# Mutating a minibinder against the sigma factor SigE

The target was the ECF RNA polymerase sigma factor SigE from Myxococcota: MGSATRSADAEFAAAYRAHVDFVWRVLARRGVDPSALEDATQEVFVVAHRQWGAWDDRATMRAWLYGVARRVASTHHRGQRRRQRKLASLVPPEPQDLEARIEGRARLVALAQAIDSLDPVYREIFVLADIDQLTAPAIAEALGCNLNTVYTRLRRARAHVTRAMTARELDEPNQERQHAKSR

The starting minibinder had 71 residues: SEEEEEEEEENLEIARALAASMPLPDNPELSASRIIFFIARELRVEFSPEFQRRLRSAILEAFEAQARRRQ

In silico complex, binder last:
Amino acid sequence: MGSATRSADAEFAAAYRAHVDFVWRVLARRGVDPSALEDATQEVFVVAHRQWGAWDDRATMRAWLYGVARRVASTHHRGQRRRQRKLASLVPPEPQDLEARIEGRARLVALAQAIDSLDPVYREIFVLADIDQLTAPAIAEALGCNLNTVYTRLRRARAHVTRAMTARELDEPNQERQHAKSR
Amino acid sequence: SEEEEEEEEENLEIARALAASMPLPDNPELSASRIIFFIARELRVEFSPEFQRRLRSAILEAFEAQARRRQ
Repeated sequence: MGSATRSADAEFAAAYRAHVDFVWRVLARRGVDPSALEDATQEVFVVAHRQWGAWDDRATMRAWLYGVARRVASTHHRGQRRRQRKLASLVPPEPQDLEARIEGRARLVALAQAIDSLDPVYREIFVLADIDQLTAPAIAEALGCNLNTVYTRLRRARAHVTRAMTARELDEPNQERQHAKSR
Repeated sequence: SEEEEEEEEENLEIARALAASMPLPDNPELSASRIIFFIARELRVEFSPEFQRRLRSAILEAFEAQARRRQ
């Protein structure tokens, strides 16, 4: 039972790596909102994983994934329209706290610097996992290393990024946060 | 709308910095879309289609500049 599941998981990870970009483009072309593309892409592959035994190789993998993506996109269109109508009935973007936007941009700058400070091997694995959201098995195959190496390197990369970003937050003056309007 | 232009320039610089900090992607167009989505989520904003095109151009240029330096 476990060995059959692991074999199917390995085949699935390879399919994910081979086709995730295609699925993303299909969802985007079918109008899935950019903010939902990541979740919709994951949903396609969750559905595909659960139905993996039903697929056979007489249809191309891309034809099959296209069908799944089409159905997921249709679901996201309905939810997207409901959300858009709900937002339109509210006051347009709440006058968002300028401080919150300034803090968000500062965090993104700190993140870019933290990524840049990683050694190349840790930087690559961090980006694949936390920006591109590949699974550990997919990363292992893409990088040609074993799964234990992926987990070990990812743990160290994340600890480094967290430490670097925390150090930057401790260096910020508190009073500057309250009155950051010198421009 | 001077504040809007200043925020847009800051967001463009953030996009460039993120792209420059990352390894060169196998699919730059897809990576650019993922970076734009990531920034929008972190800032809790919805970018206009026109501004998304500006972000995409800035990110792709940063990837190309990185590729030339890595030669």

Binder helix 1 lay along the target helix running from R101 to D116. Helix 2 covered target L108, L111 and I131, and the intervening loop reached target V127. Residues numbered above 71 always belong to the target; lower numbers are the binder's unless stated otherwise.

All structures and binding outcomes here were predicted by computer, not measured. Each variant was compared with the parent sequence, the best design up to that point.

## E10K/L30E/F37D/E42Q

E10 formed a salt bridge with R105, E42 packed against L108, and L30 and F37 had no stable contacts. The variant scored below the parent. Q42 still met L108, but K10 put a positive charge beside R105, a plausible source of repulsion.

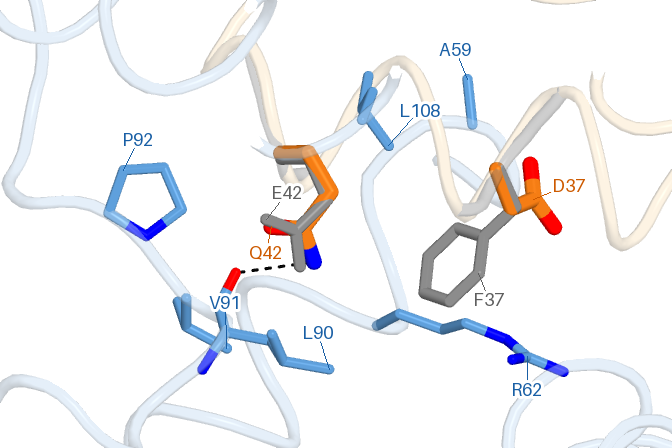
E42Q and F37D with target residues including R62 and L108; old side chains are gray, new ones orange and target residues blue. Dashes in these pictures mark polar contacts in a single prediction; some don't hold up in repeat predictions, and the text doesn't count them.

## L18T/M22R/R34T/L43M

L18 touched A112, M22 touched V127, R34 paired with D132, and L43 lay against G104, R105 and L108. Predicted binding weakened, and the binder could not be placed reliably. Losing hydrophobic packing and a salt bridge together may have been responsible.

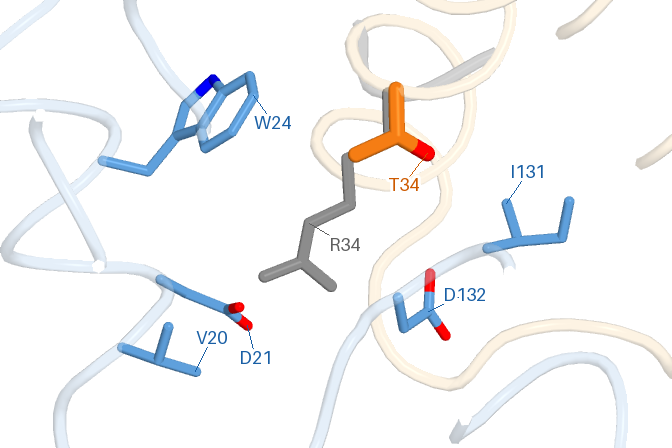
R34T with target W24, I131 and D132.

## E10L/A17L/R44N

E10 paired with R105, A17 only grazed A112, and R44 had no stable partner. This variant was predicted to bind more tightly and became the parent. L10 packed against R105, L17 reached V109 and A112, and N11 gained a hydrogen bond to R105. Added nonpolar contact probably outweighed the lost salt bridge, since arginine offers an aliphatic stem as well as a charge.

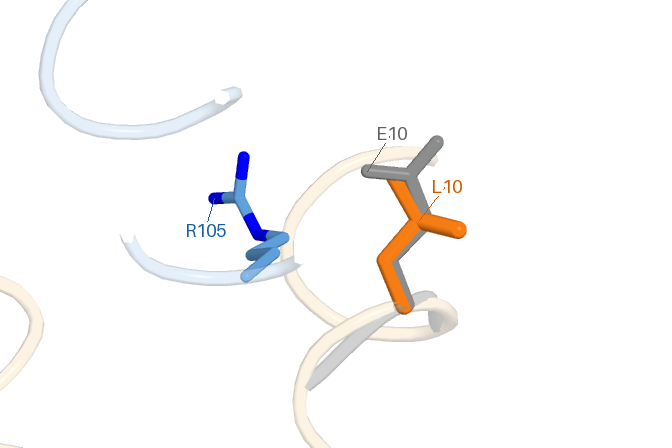
E10L with target R105.

## I14F/F38M

I14 rested on R105 and L108, and F38 on L108, L111 and I131. The variant scored far below the parent, with no dependable binding position. Phenylalanine may have crowded position 14, or flexible methionine may have replaced the ring at 38 poorly.

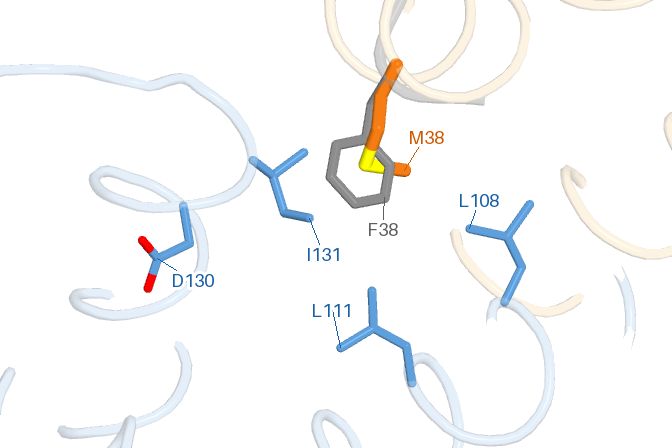
F38M with target L108, L111 and I131.

## L10Q/I14Q/S21Y/L43W

L10, I14 and L43 all touched R105, the latter two also L108, while S21 sat against A112, I115 and D116. Predicted binding was much weaker and the complex uncertain. Polar glutamines and bulky rings probably both suited this closely packed surface poorly.

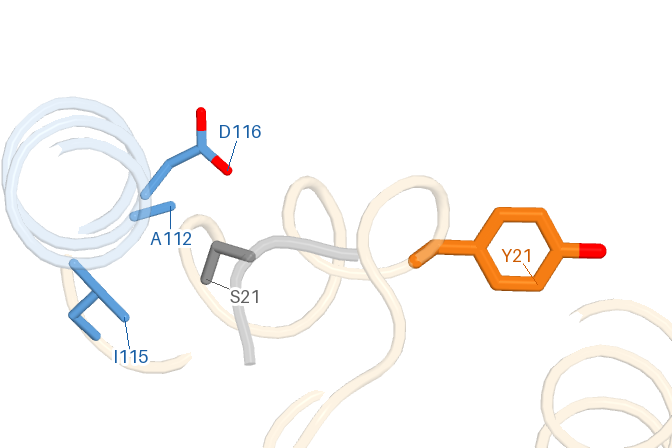
S21Y with target A112, I115 and D116.

## E42Q/E46R

E42 paired with R107 and packed against L108; E46 had no stable contact. The variant scored about level with the parent and was not kept. Q42 retained the packing without the salt bridge, suggesting that this charge pair was dispensable.

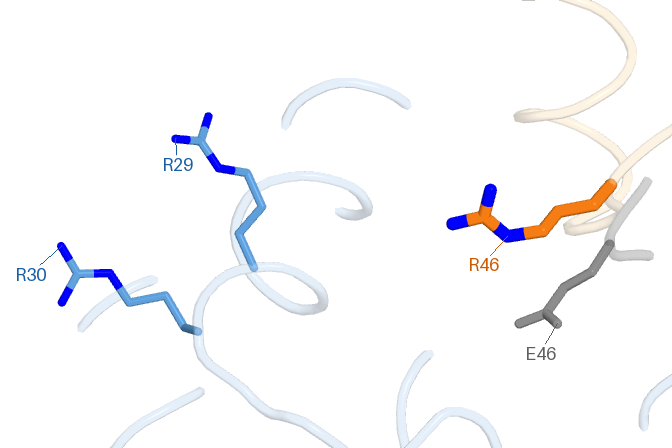
E46R with target R29 and R30.

## F37Y/R41D

Both residues brushed Q133, and R41 also brushed target R29. Predicted binding was essentially unchanged, so the parent stayed. Neither replacement made a lasting contact, as expected at the rim of an interface.

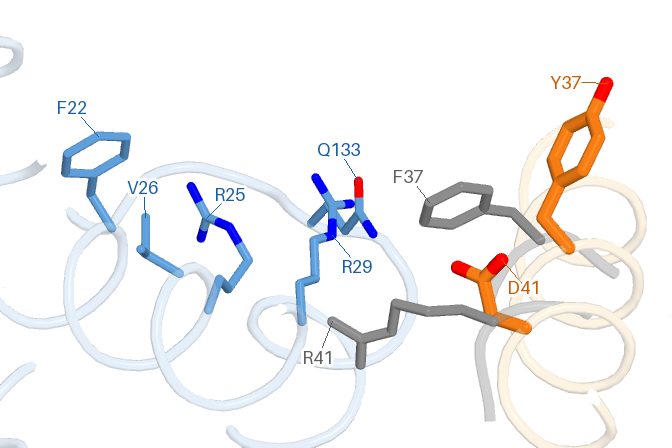
R41D and F37Y with target R25, R29 and Q133.

## E7K/N11D/F47Y/E50S

E7 formed salt bridges with R101 and R105, N11 hydrogen-bonded to R105, and F47 and E50 had no stable contacts. The variant scored above the parent and replaced it.

In a shifted pose, K7 hydrogen-bonded to the Q96 backbone and packed against D97, L98 and R101. D11 paired with R101, perhaps offsetting the lysine's nearby positive charge. E3 now touched L98, and the L43 backbone bonded to Q96. This extended interface likely explained the gain, although no single mutation could be credited.

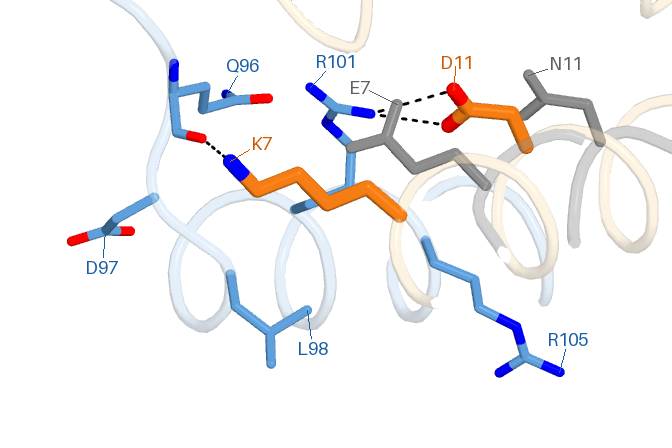
E7K and N11D with target Q96, D97, L98, R101 and R105.

## E3Y/L17K/F37Y

E3 packed against L98 and bonded to its backbone, L17 touched V109, and F37 skimmed Q133. The variant was predicted to bind much more weakly. Y37 reached target A28, but Y3 hardly met L98, K17 lost its contact, and the D11–R101 bridge disappeared. F37Y had been tolerated earlier, making the helix 1 mutations likelier causes.

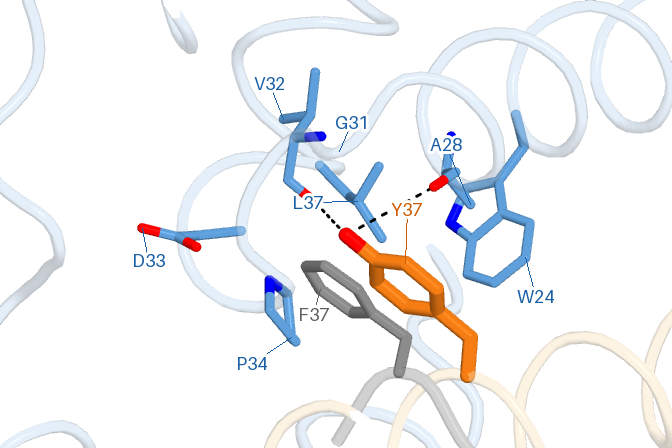
F37Y with target W24, A28 and P34.

## I14V/S21A

I14 now packed against L108 and V109, and S21 against A112 and I115. Predicted binding tightened, and both mutations were carried forward. V14 touched R105 and L108, A21 added D116, and L10 and L43 gained contact with R101. Small nonpolar side chains may have let the helices settle together more closely.

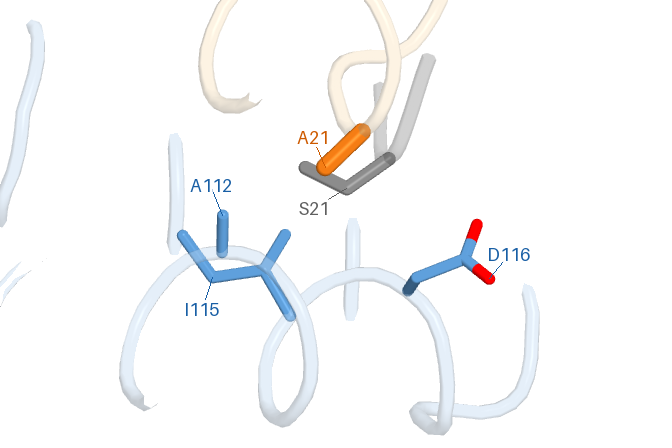
S21A with target A112, I115 and D116.

## F51Q/Q52K

Neither of these helix 3 residues had a stable target contact. The variant scored far below the parent. The replacements made none either, but the binder shifted, losing the L10–R101 contact and a hydrogen bond from the E42 backbone to R107. F51 may have supported the binder's own fold; the contacts alone did not explain the result.

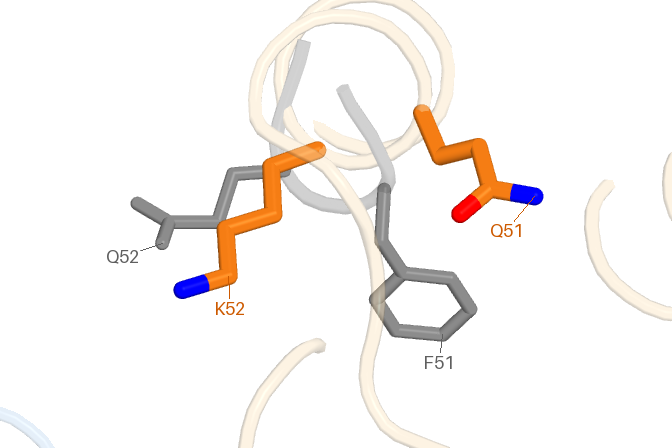
F51Q and Q52K, with no target residue close enough to show.

## A21L/M22Q/L43I/E46Q

A21 sat against A112, I115 and D116, M22 against V127 and I131, and L43 against R101, G104 and L108. E46 grazed P93. Predicted binding fell sharply, leaving no reliable pose. Leucine may have overfilled position 21, while the mutations at 22 and 43 altered the polarity and shape of other packing residues.

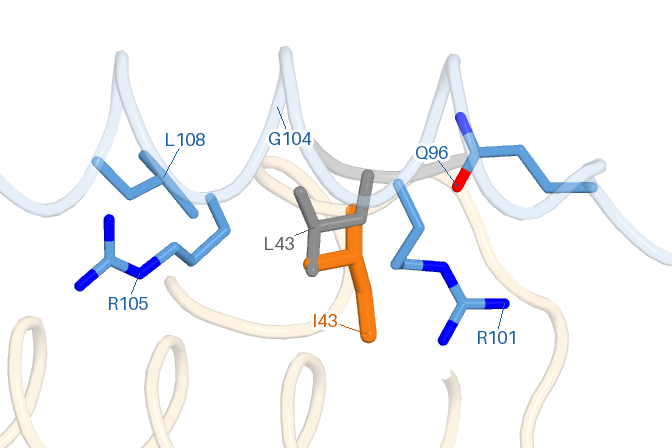
L43I with target R101, G104 and L108.

## K7E/S31G/E46R

K7 engaged Q96, D97, L98 and R101, S31 had no stable contact, and E46 grazed P93. This variant was predicted to bind more weakly. E7 and D11 formed salt bridges with R105, but E3 and E6 left L98. The new charge pairs apparently could not replace the packing around L98.

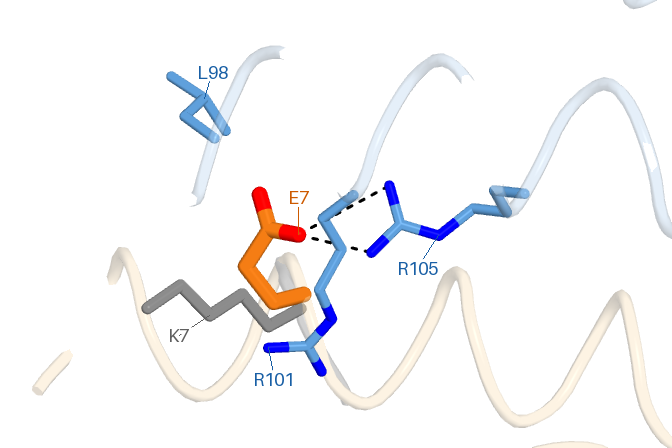
K7E with target L98, R101 and R105.

## V14H/M22L/F37W/V45Q

V14 packed against R105 and L108, and M22 against V127 and I131. F37 had no stable partner, and V45 brushed R101. The variant scored far below the parent and could not be positioned with confidence. Histidine, like phenylalanine and glutamine before it, may have fitted position 14 badly, though none was tested alone.

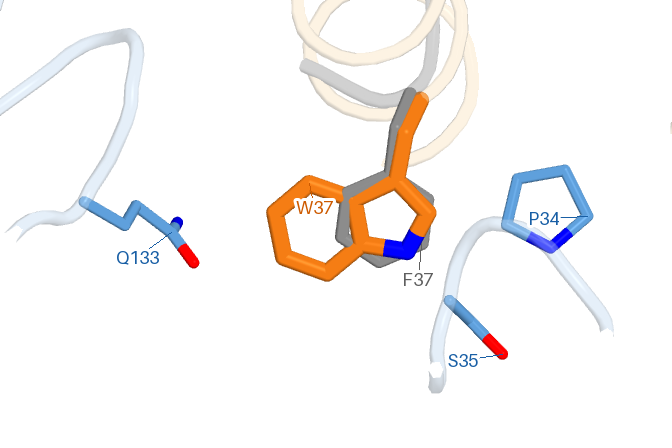
F37W with target P34, S35 and Q133.

## L30E/Y47F

L30 now packed against target W24, while Y47 had no stable contact. Much weaker binding was predicted. E30 lost the tryptophan, and the E42 backbone lost its bond to R107. A carboxylate was probably a poor substitute for leucine against an aromatic ring.

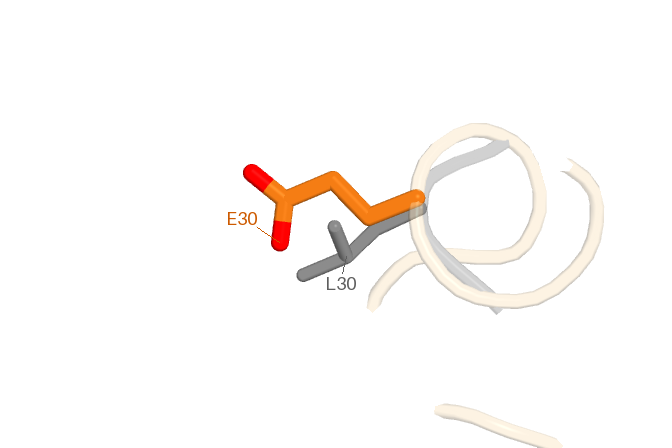
L30E, with no target residue within range.

## E3D/E6K/E46K/Y47D

E3 and E6 both touched L98, E46 grazed P93, and Y47 had no stable partner. The variant scored far below the parent. None of the replacements held a contact, and L10 left R101 and I102. Salt bridges formed with R105 and R107, but apparently did not compensate for loosening the start of helix 1.

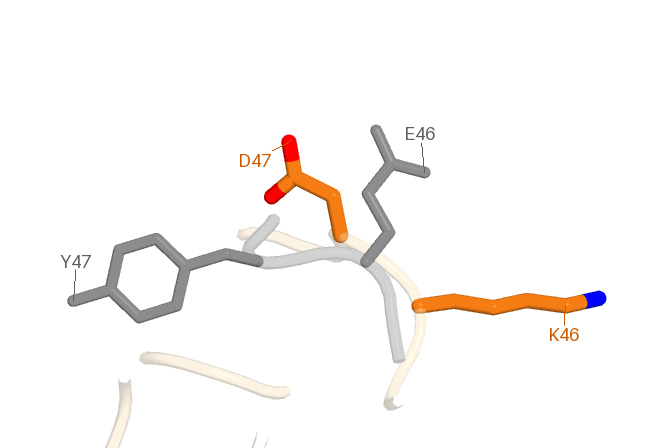
Y47D and E46K, with no target residue nearby.

## L10I/E13D/L30M/I39V

L10 packed against R101, I102 and R105, E13 paired with R105, L30 touched target W24, and I39 skimmed L108. Predicted binding dropped steeply, and the pose was uncertain. Although these mutations were conservative, branching at 10 or shorter reach at 13 could have spoiled a close fit.

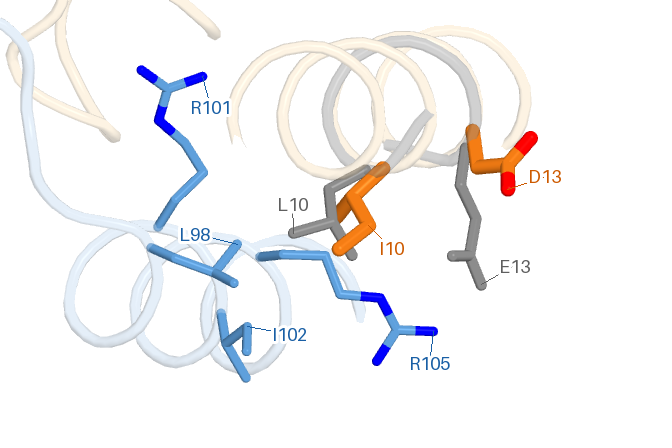
L10I and E13D with target R101, I102 and R105.

## L30E/S31G

L30 lay against target W24, and S31 had no stable contact. The variant was predicted to bind much more weakly. E30 again lost the tryptophan, and contacts with D97 and L98 were lost too. Every variant carrying L30E scored below its parent, which implicated that mutation, though glycine could also have destabilized helix 2.

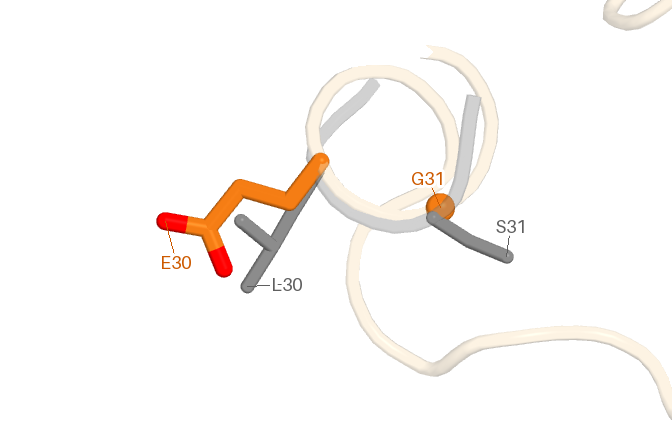
L30E and S31G, with no target residue close enough to show.

## What the target wants from a binder

The best design combined E10L/A17L/R44N, E7K/N11D/F47Y/E50S and I14V/S21A. It scored far above the starting design and had a confidently predicted interface.

Its sequence was: SEEEEEKEELDLEVARLLAAAMPLPDNPELSASRIIFFIARELNVEYSPSFQRRLRSAILEAFEAQARRRQ

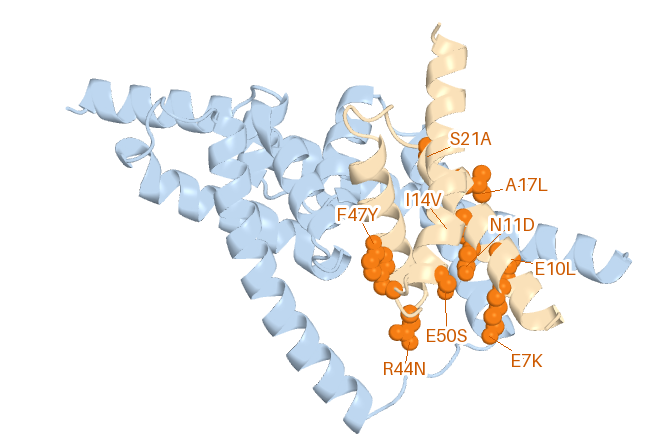
The final complex, with the target pale blue, the binder pale orange and mutated side chains as orange spheres.

The predictions favored a nonpolar stripe on helix 1, facing the target from R101 to I115: leucines at 10, 17 and 18, a compact valine at 14 and a small alanine at 21. M22, P23, F38 and L43 extended the packing over V127, I131, L111 and L108, while L30 and R34 met target W24.

At the edge, the predictions favored E3, E6 and K7 around L98, with D11 and E13 pairing with R101 and R105. Extra salt bridges did not make up for lost packing.

Changes to avoid, all inferred from combined mutations, were bulky side chains at 14 and 21, polar or charged replacements at 10, 17, 22 and 30, and disturbance of F51 and Q52, even though neither had a stable contact with the target.